Side-chain replacements in a minibinder against a mycobacterial methyltransferase domain protein

The target is a methyltransferase domain protein from Mycobacterium.

Target sequence: MDFDALYRGESPGPGIPPMTTPPWDTKAPKENVIAWQTGGWVHGEVLDIGCGFGDNAIYLAQHGHRVTAMDISPTALITAERRAADAGVDVRFAAADATTLDGYTDRFDTVIDSGMFHCLDDDGKRSYAAAVHRATRPGPPC

Starting binder sequence: SKEKFIDELVKVLNEVSKSKDSKKPFEKELKLTDDDKDRSFIFFVRAGKDSDGLSPFFIMARRKN

Here is the predicted structure of the unmutated complex.
């Protein structure tokens, strides 16, 4: 499936019709992201891996968090940037490969993943874990 | 070691992926000591199924006192 084509509103592959939005685009933050924010679990520098149209990242930014939001699809990020501007929040968007996170070392305190890890094969999952290990830093003492 | 830390994190994230209980949050606290970093810290992983059937999760690192 060509996710960037899907985000452009084009057919993502043979026999699949174009869609106005991806099926996973609820135009709202995920229920569990709301619960984590409400419960006080989100802190420090936040990374949203596989942010799509940015709804989770925007929600967290609306609540005062410093958020970096990444997706491999530049097309998704165009919409995400527009949605952030419409909401009046500042989110750092970057096109990035979640399995490498090149340029990010000891940077993030909280990492949010909504569906990205599950899409990876075994080698990709190991690379993802190594990248997240490198990119995260210890928060305050427990 | 770093390789052991990565293997354990992948194991836990796969466990999160396999959760069948769509009505209850999956919450798992991990104590993963990483000898390769100049500090000990703990990863917390939480997850839960949303109404779309996905299991979003978050990971955070905290310093062990």
């Amino acid at each position: 499936m060509d996710f960037d084509a899907l985000y452009r509103g084009e057919s993502p592959g043979p026999g699949i019709p174009p869609m106005t939005t991806p099926p996973w685009d609820t135009k709202a933050p995920k229920e569990n992201v709301i619960a984590w924010q409400t419960g006080g679990w989100v802190h420090g520098e936040v990374l949203d891996i596989g942010c799509g149209f940015g709804d989770n990242a925007i929600y967290l930014a609306q609540h005062g968090h410093r958020v970096t939001a990444m997706d491999i699809s530049p097309t998704a990020l165009i919409t995400a940037e527009r949605r952030a501007a419409d909401a009046g929040v500042d989110v750092r968007f970057a096109a990035a490969d979640a399995t490498t996170l090149d340029g990010y070392t000891d940077r993030f305190d909280t990492v949010i993943d909504s569906g990205m890890f599950h899409c990876l094969d075994d080698d990709g999952k190991r690379s993802y874990a190594a990248a997240v290990h490198r990119a995260t830093r210890p928060g305050p003492p427990c | 070691s770093k390789e052991k830390f990565i293997d354990e994190l992948v194991k836990v994230l796969n466990e999160v992926s396999k959760s069948k209980d769509s009505k209850k949050p999956f919450e798992k606290e991990l104590k993963l000591t990483d000898d390769d970093k100049d500090r000990s810290f703990i990863f917390f992983v939480r997850a839960g199924k949303d109404s779309d059937g996905l299991s979003p999760f978050f990971i955070m690192a905290r310093r062990k006192n």

All structures, and all judgments of whether a replacement strengthens, weakens or preserves binding, come from computation rather than measurement.

1. The first variant changes the binder's D to N at position 38, F to S at 57 and M to L at 60. Predicted binding is improved, and this becomes the baseline. The pose shifts, apparently sliding the binder's third strand along by a residue: F58 takes over from F57 against target D113, F117 and Y128, and L60 replaces I59 in backbone pairing with target V111. S57 hydrogen-bonds to target N32, while N38 pairs with the backbone of target G139. No single replacement can be credited.

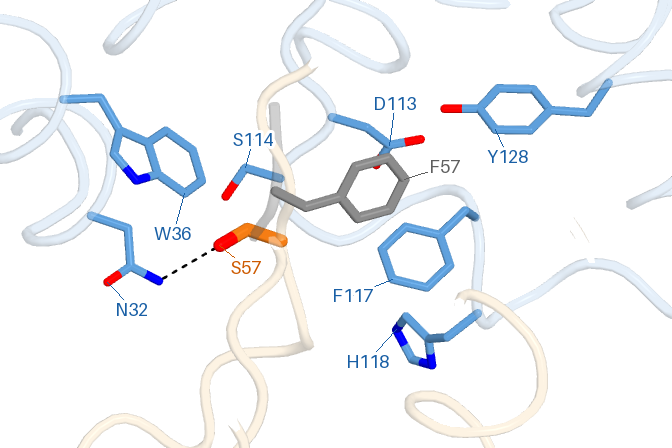
F to S at position 57 near target N32, W36 and S114, with the old side chain gray, the new one orange and target residues blue. Throughout, dashed lines are the polar contacts of just the one model drawn; a bond that most other predictions lack is treated as absent in the text.

2. Replacing F with L at position 41 and I with Y at 59 sends computed binding down. In the second strand, residue 41 moves from target T136 to P138. Y59 retains target W36, W41 and I112 but loses T110, and binder residues 37 and 38 stop pairing with target G139. The larger ring may fit this hydrophobic patch less well.

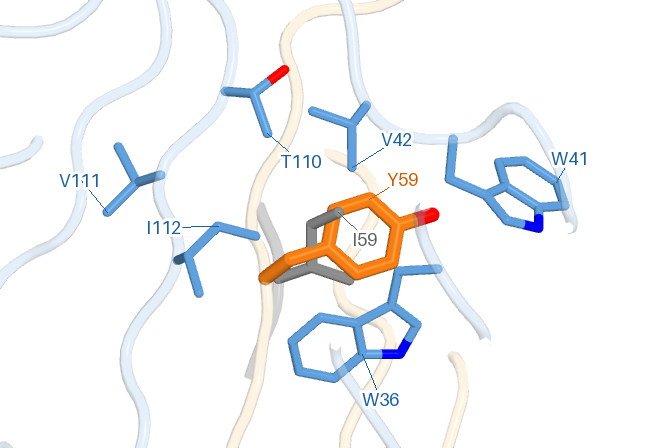
I to Y at position 59, with target W36, W41, T110 and I112.

3. A variant with S to R at position 57 and F to Y at 58 is expected to be a weaker binder. R57 hydrogen-bonds to target S114 but brings a positive charge close to target K30. Y58 gains a hydrogen bond to target Y128 while giving up V111 and F117. Charge repulsion and lost hydrophobic contact are both plausible costs.

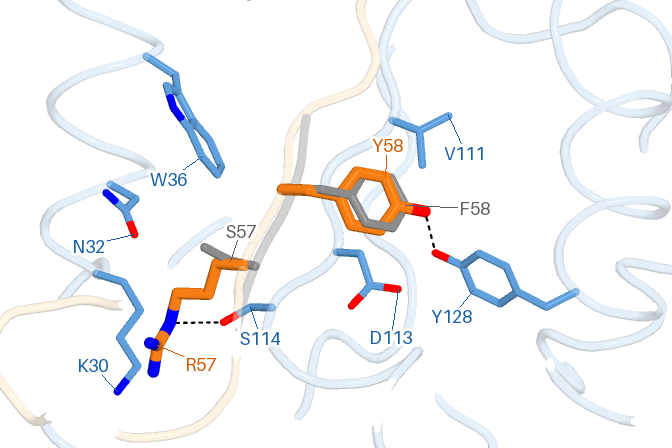
S to R at position 57 and F to Y at 58, with target K30, S114, V111 and Y128.

4. The pair K to F at position 20 and K to R at 37 is favored by the calculation and is carried forward. On the binder's helix, F20 rests against target H118, which the lysine only grazed. In the loop, R37 preserves the salt bridge to target D106 and backbone pairing with G139. The new aromatic contact may account for the gain, though it is not tested alone.

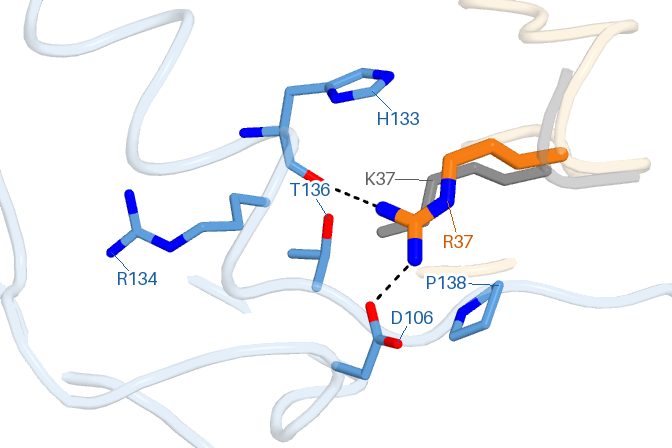
K to R at position 37, with target D106, H133 and P138.

5. With I to S at position 6, F to M at 20 and D to P at 52, predicted binding is greatly reduced. The small, polar S6 reaches target A129 but no longer A130, and M20 makes no lasting contact with target H118. P52 forfeits a loop salt bridge to target K30. Losses at both ends of the helix probably add to that cost.

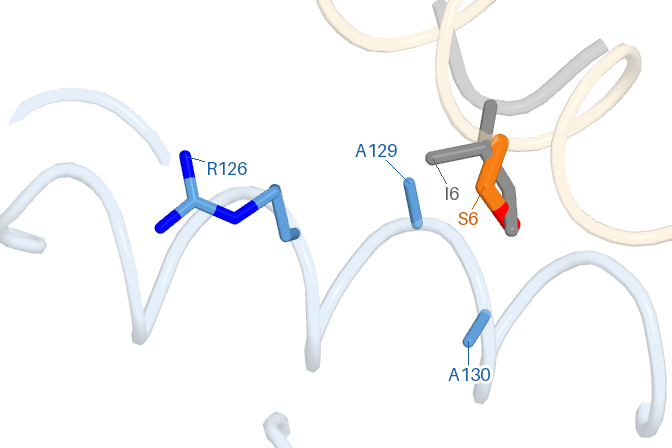
I to S at position 6, with target R126, A129 and A130.

6. Changing F to L at position 5, R to Y at 39 and F to D at 44 is predicted to destabilize the complex severely. None of the new residues holds a steady contact. F5 had covered target H133, F44 had lain against target W36 and W41, and R39 had hydrogen-bonded to the target backbone at H133, T136 and R137. Tyrosine probably cannot substitute for arginine's spread of hydrogen-bond donors.

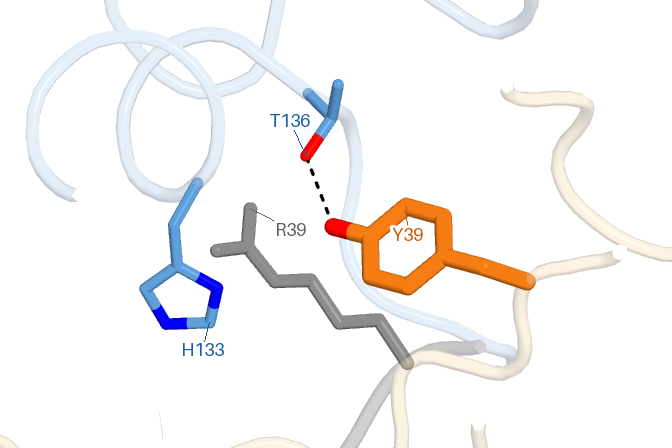
R to Y at position 39 near target H133 and T136, with the old binder laid onto the new pose.

7. This variant combines E to K at position 29, S to F at 57, L to M at 60 and R to H at 62. Computed binding goes down. K29 and M60 add packing against target W41 and V111, respectively. However, F57 cannot keep serine's hydrogen bond to target N32, and H62 loses the salt bridge to target D109. These polar losses may outweigh the added packing.

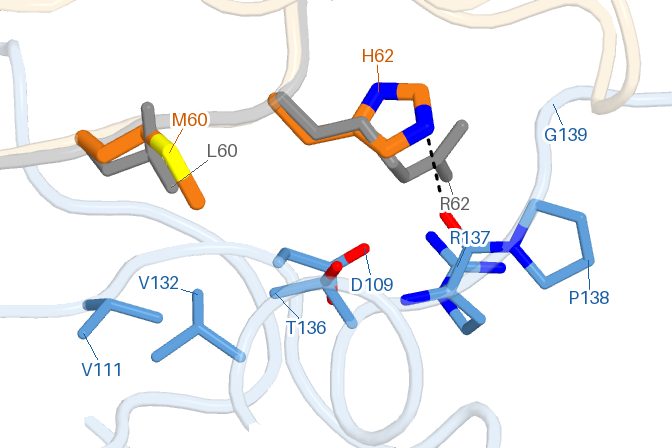
R to H at position 62 and L to M at 60, with target D109, V111 and R137.

8. Three helix replacements, K to V at position 2, F to L at 5 and S to Y at 17, are strongly disfavored by the calculation. V2 loses target H133, although L5 keeps it and Y17 settles against target H118. Binder I6, L13 and V16 lose target A129, K125 and F117, respectively, suggesting that the helix sits less snugly.

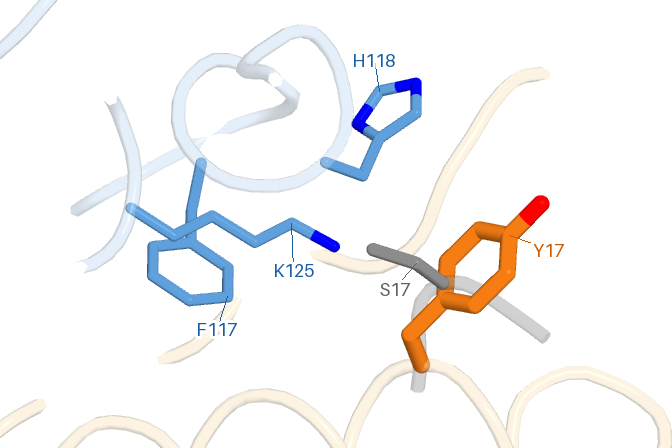
S to Y at position 17, with target F117, H118 and K125.

9. The replacements D to E at position 7, D to E at 34, S to P at 51 and F to Y at 58 give a much weaker predicted binder. E34 retains the hydrogen bond to target H133 and P51 meets target E31, but E7 loses the salt bridge to target R126. Y58 again trades target V111 and F117 for a hydrogen bond to Y128, so its hydroxyl may be poorly suited to this site.

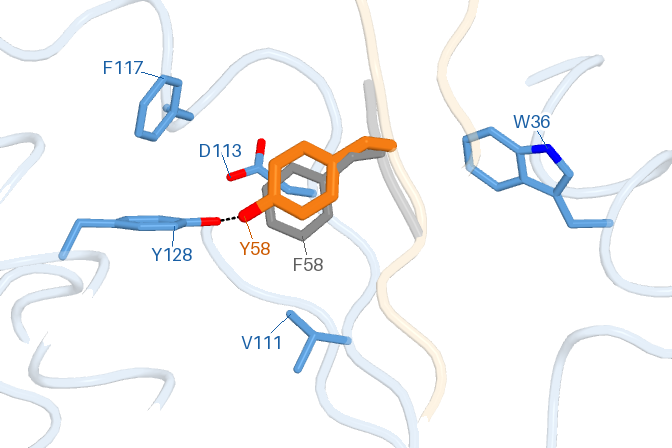
F to Y at position 58, with target V111, D113, F117 and Y128.

10. Computed binding falls sharply with N to Q at position 38 and L to K at 60. Like the asparagine, Q38 only brushes the target. K60 keeps backbone pairing with target V111 and reaches D109 and T136, while binder R37 and R39 lose backbone bonds to target G139 and R137. The lysine may disturb this arginine network.

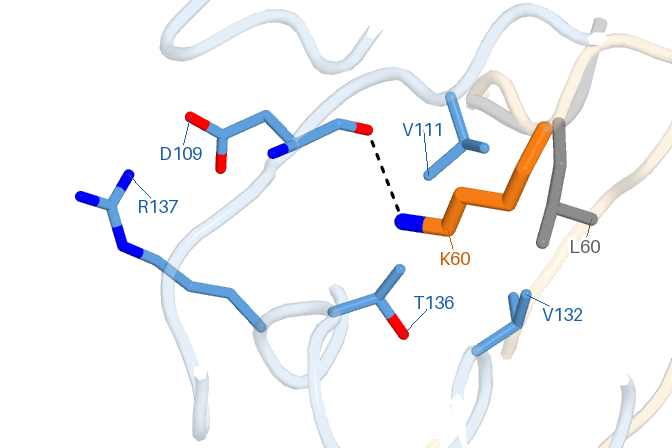
L to K at position 60, with target D109, V111 and T136.

11. Next come D to E at position 34, S to W at 55, L to A at 60 and N to P at 65. Predicted binding is reduced. The loop residue W55 spreads over target W24, K30, S114 and G115. E34 and A60 keep their hydrogen bonds, and position 65 remains away from the target. Binder R39 loses packing on target T136, but the contacts do not clearly explain the decline.

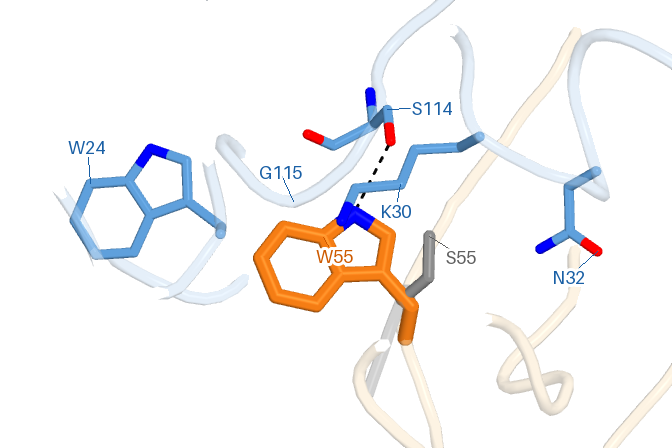
S to W at position 55, with target W24, K30, S114 and G115.

12. A variant carrying N to F at position 14, R to K at 39 and L to P at 60 is predicted to destabilize the complex greatly. F14 broadens helix contact to target D122 and R126. K39 forms a salt bridge with target D106, but binder R37 loses its own. P60 no longer pairs with target V111, probably because proline lacks the backbone NH used in strand pairing.

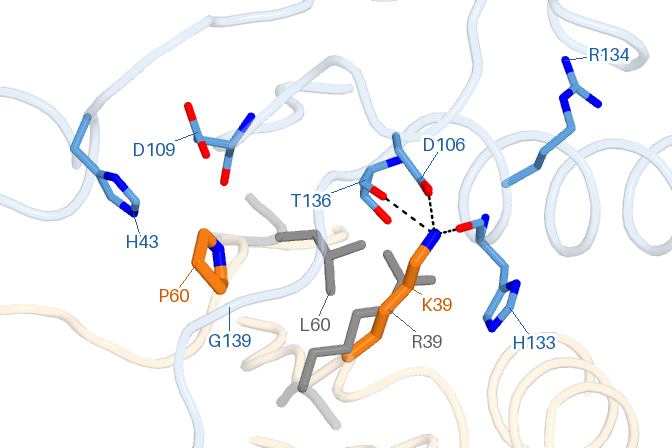
R to K at position 39 and L to P at 60, with target D106, D109, H133 and T136.

13. Exchanging D for L at position 7 and K for R at 64 is heavily disfavored by the calculation. R64 touches target H43 as the lysine did, whereas the uncharged L7 loses the salt bridge to target R126. Binder L13, V16 and F20 also lose contacts, suggesting that D7 helps anchor the helix.

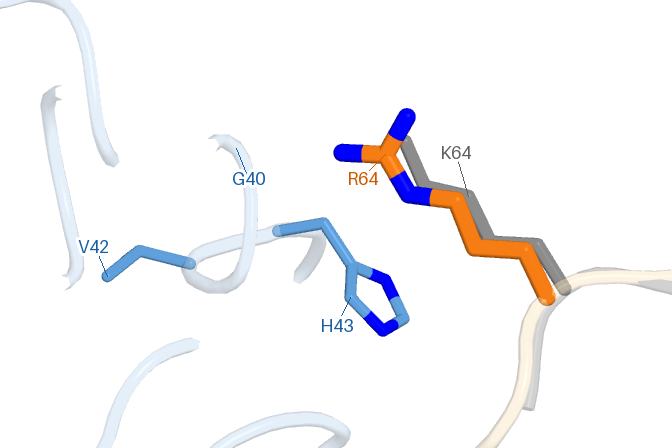
K to R at position 64, with target G40, V42 and H43.

14. With R to Y at position 39 and R to T at 62, the design is expected to be a far weaker binder. Y39 touches target P138 but makes none of the arginine's hydrogen bonds. T62 hydrogen-bonds to target H43 and the D109 backbone, yet cannot form the salt bridge. Helix contacts also recede, and either arginine could be the costly loss.

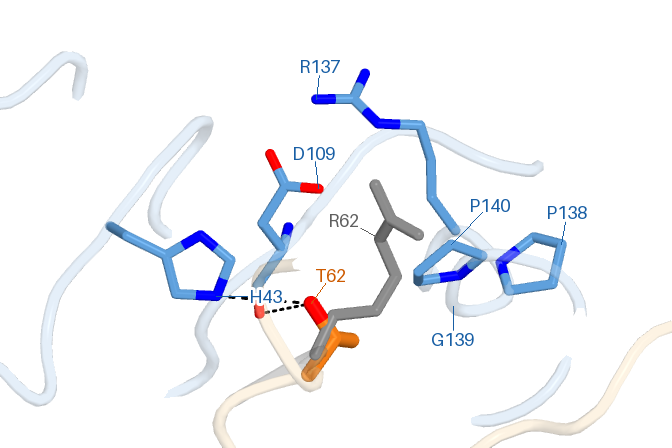
R to T at position 62, with target H43, D109 and R137.

15. Replacing L with Q at position 9 and R with E at 37 makes computed binding drop steeply. Q9 still meets target A129, although it brings a polar group to a nonpolar contact. E37 loses the hold on target D106, H133, P138 and G139, plausibly because D106 repels the reversed charge.

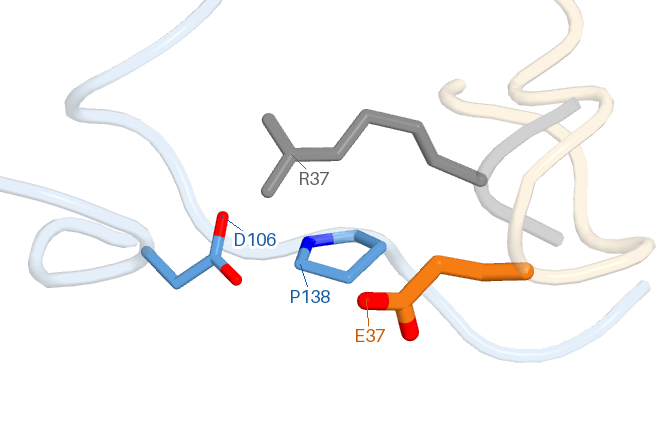
R to E at position 37 near target D106 and P138, with the old binder laid onto the new pose.

16. The combination of V to A at position 16, R to K at 46, S to T at 55 and A to I at 61 is predicted to stabilize the complex and becomes the baseline. A16 and K46 maintain contact with target F117 and N32, respectively. T55 now lies against target G115, I61 reaches target W41, and binder S17 gains a hydrogen bond to target K125. Closer packing may offset the lost bond between binder S57 and target N32.

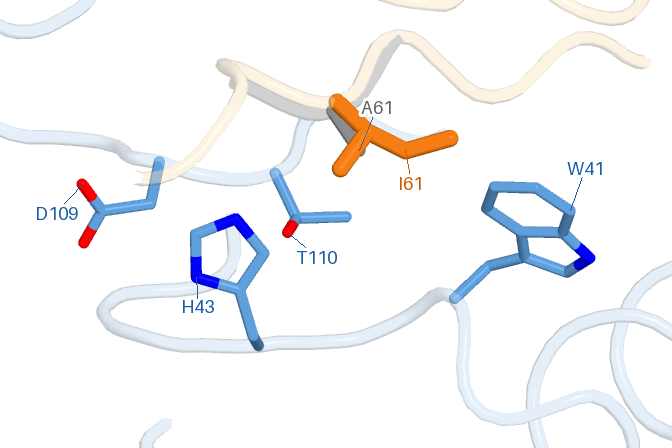
A to I at position 61, with target W41, H43, D109 and T110.

17. This variant has F to V at position 20, F to I at 58, L to E at 60 and R to K at 62. Predicted binding is much reduced. The pose shifts, and V20, E60 and K62 have no stable target contact. I58 leaves the site formed by target V111, F117 and Y128. Backbone pairing with target D109, V111 and D113 disappears, suggesting that the third strand has come away.

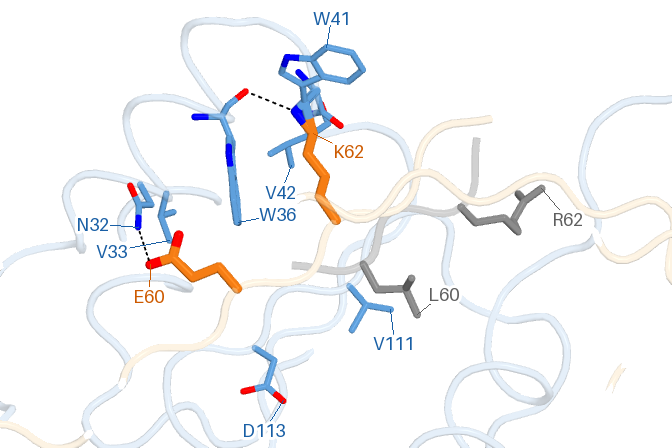
R to K at position 62 and L to E at 60 near target W36, W41 and V111, with the old binder laid onto the new pose.

18. The changes S to D at position 17, F to E at 44 and S to K at 51 are strongly disfavored by the calculation. D17 loses the hydrogen bond to target K125 despite its complementary charge, and K51 loses the backbone bond to target E31. E44 keeps target W41 but not W36; a carboxylate is probably a poor partner for these tryptophans.

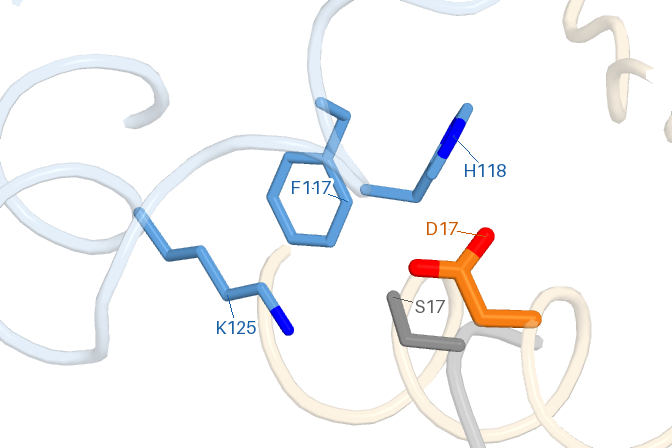
S to D at position 17, with target F117, H118 and K125.

The best design overall is variant 16, which includes the replacements from variants 1 and 4. It has a confidently modelled interface and is expected to bind far more strongly than the starting design.

Final binder sequence: SKEKFIDELVKVLNEASKSFDSKKPFEKELKLTDDDRNRSFIFFVKAGKDSDGLTPSFILIRRKN

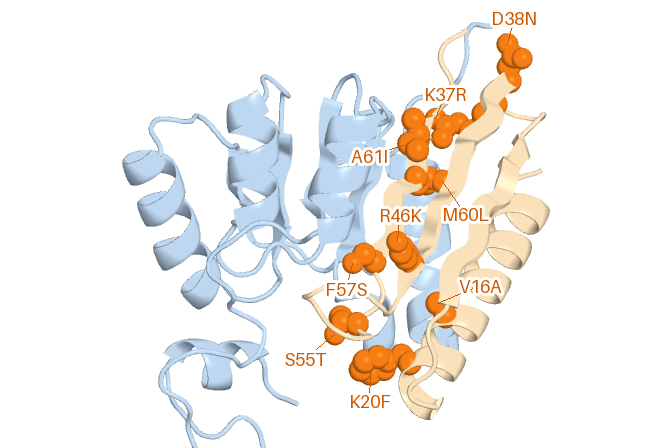
The final complex, with the target pale blue, the binder pale orange and side chains that differ from the start as orange spheres.

Although every variant changes several residues together, the predictions favor a consistent arrangement. The binder's third strand pairs with the target backbone through positions 58, 60 and 62. It does best with phenylalanine at 58 against target V111, F117 and Y128, leucine at 60, and isoleucines at 59 and 61, which join binder F44 over target W36 and W41. A small polar residue suits position 57.

Along the helix, the calculation favors hydrophobic side chains at 5, 6, 9 and 13, facing the target from Y128 to H133, with phenylalanine at 20 against target H118 and serine at 17 toward target K125. The preferred polar anchors are binder D7 opposite target R126, R37 opposite target D106, R62 opposite target D109, and R39 along the target backbone from H133 to R137.

The predictions argue against acidic residues at 37 or 44, tyrosine at 39, 58 or 59, proline or charged residues at 60, and a positive charge at 57 beside target K30. Added bulk that costs existing contacts is generally disfavored.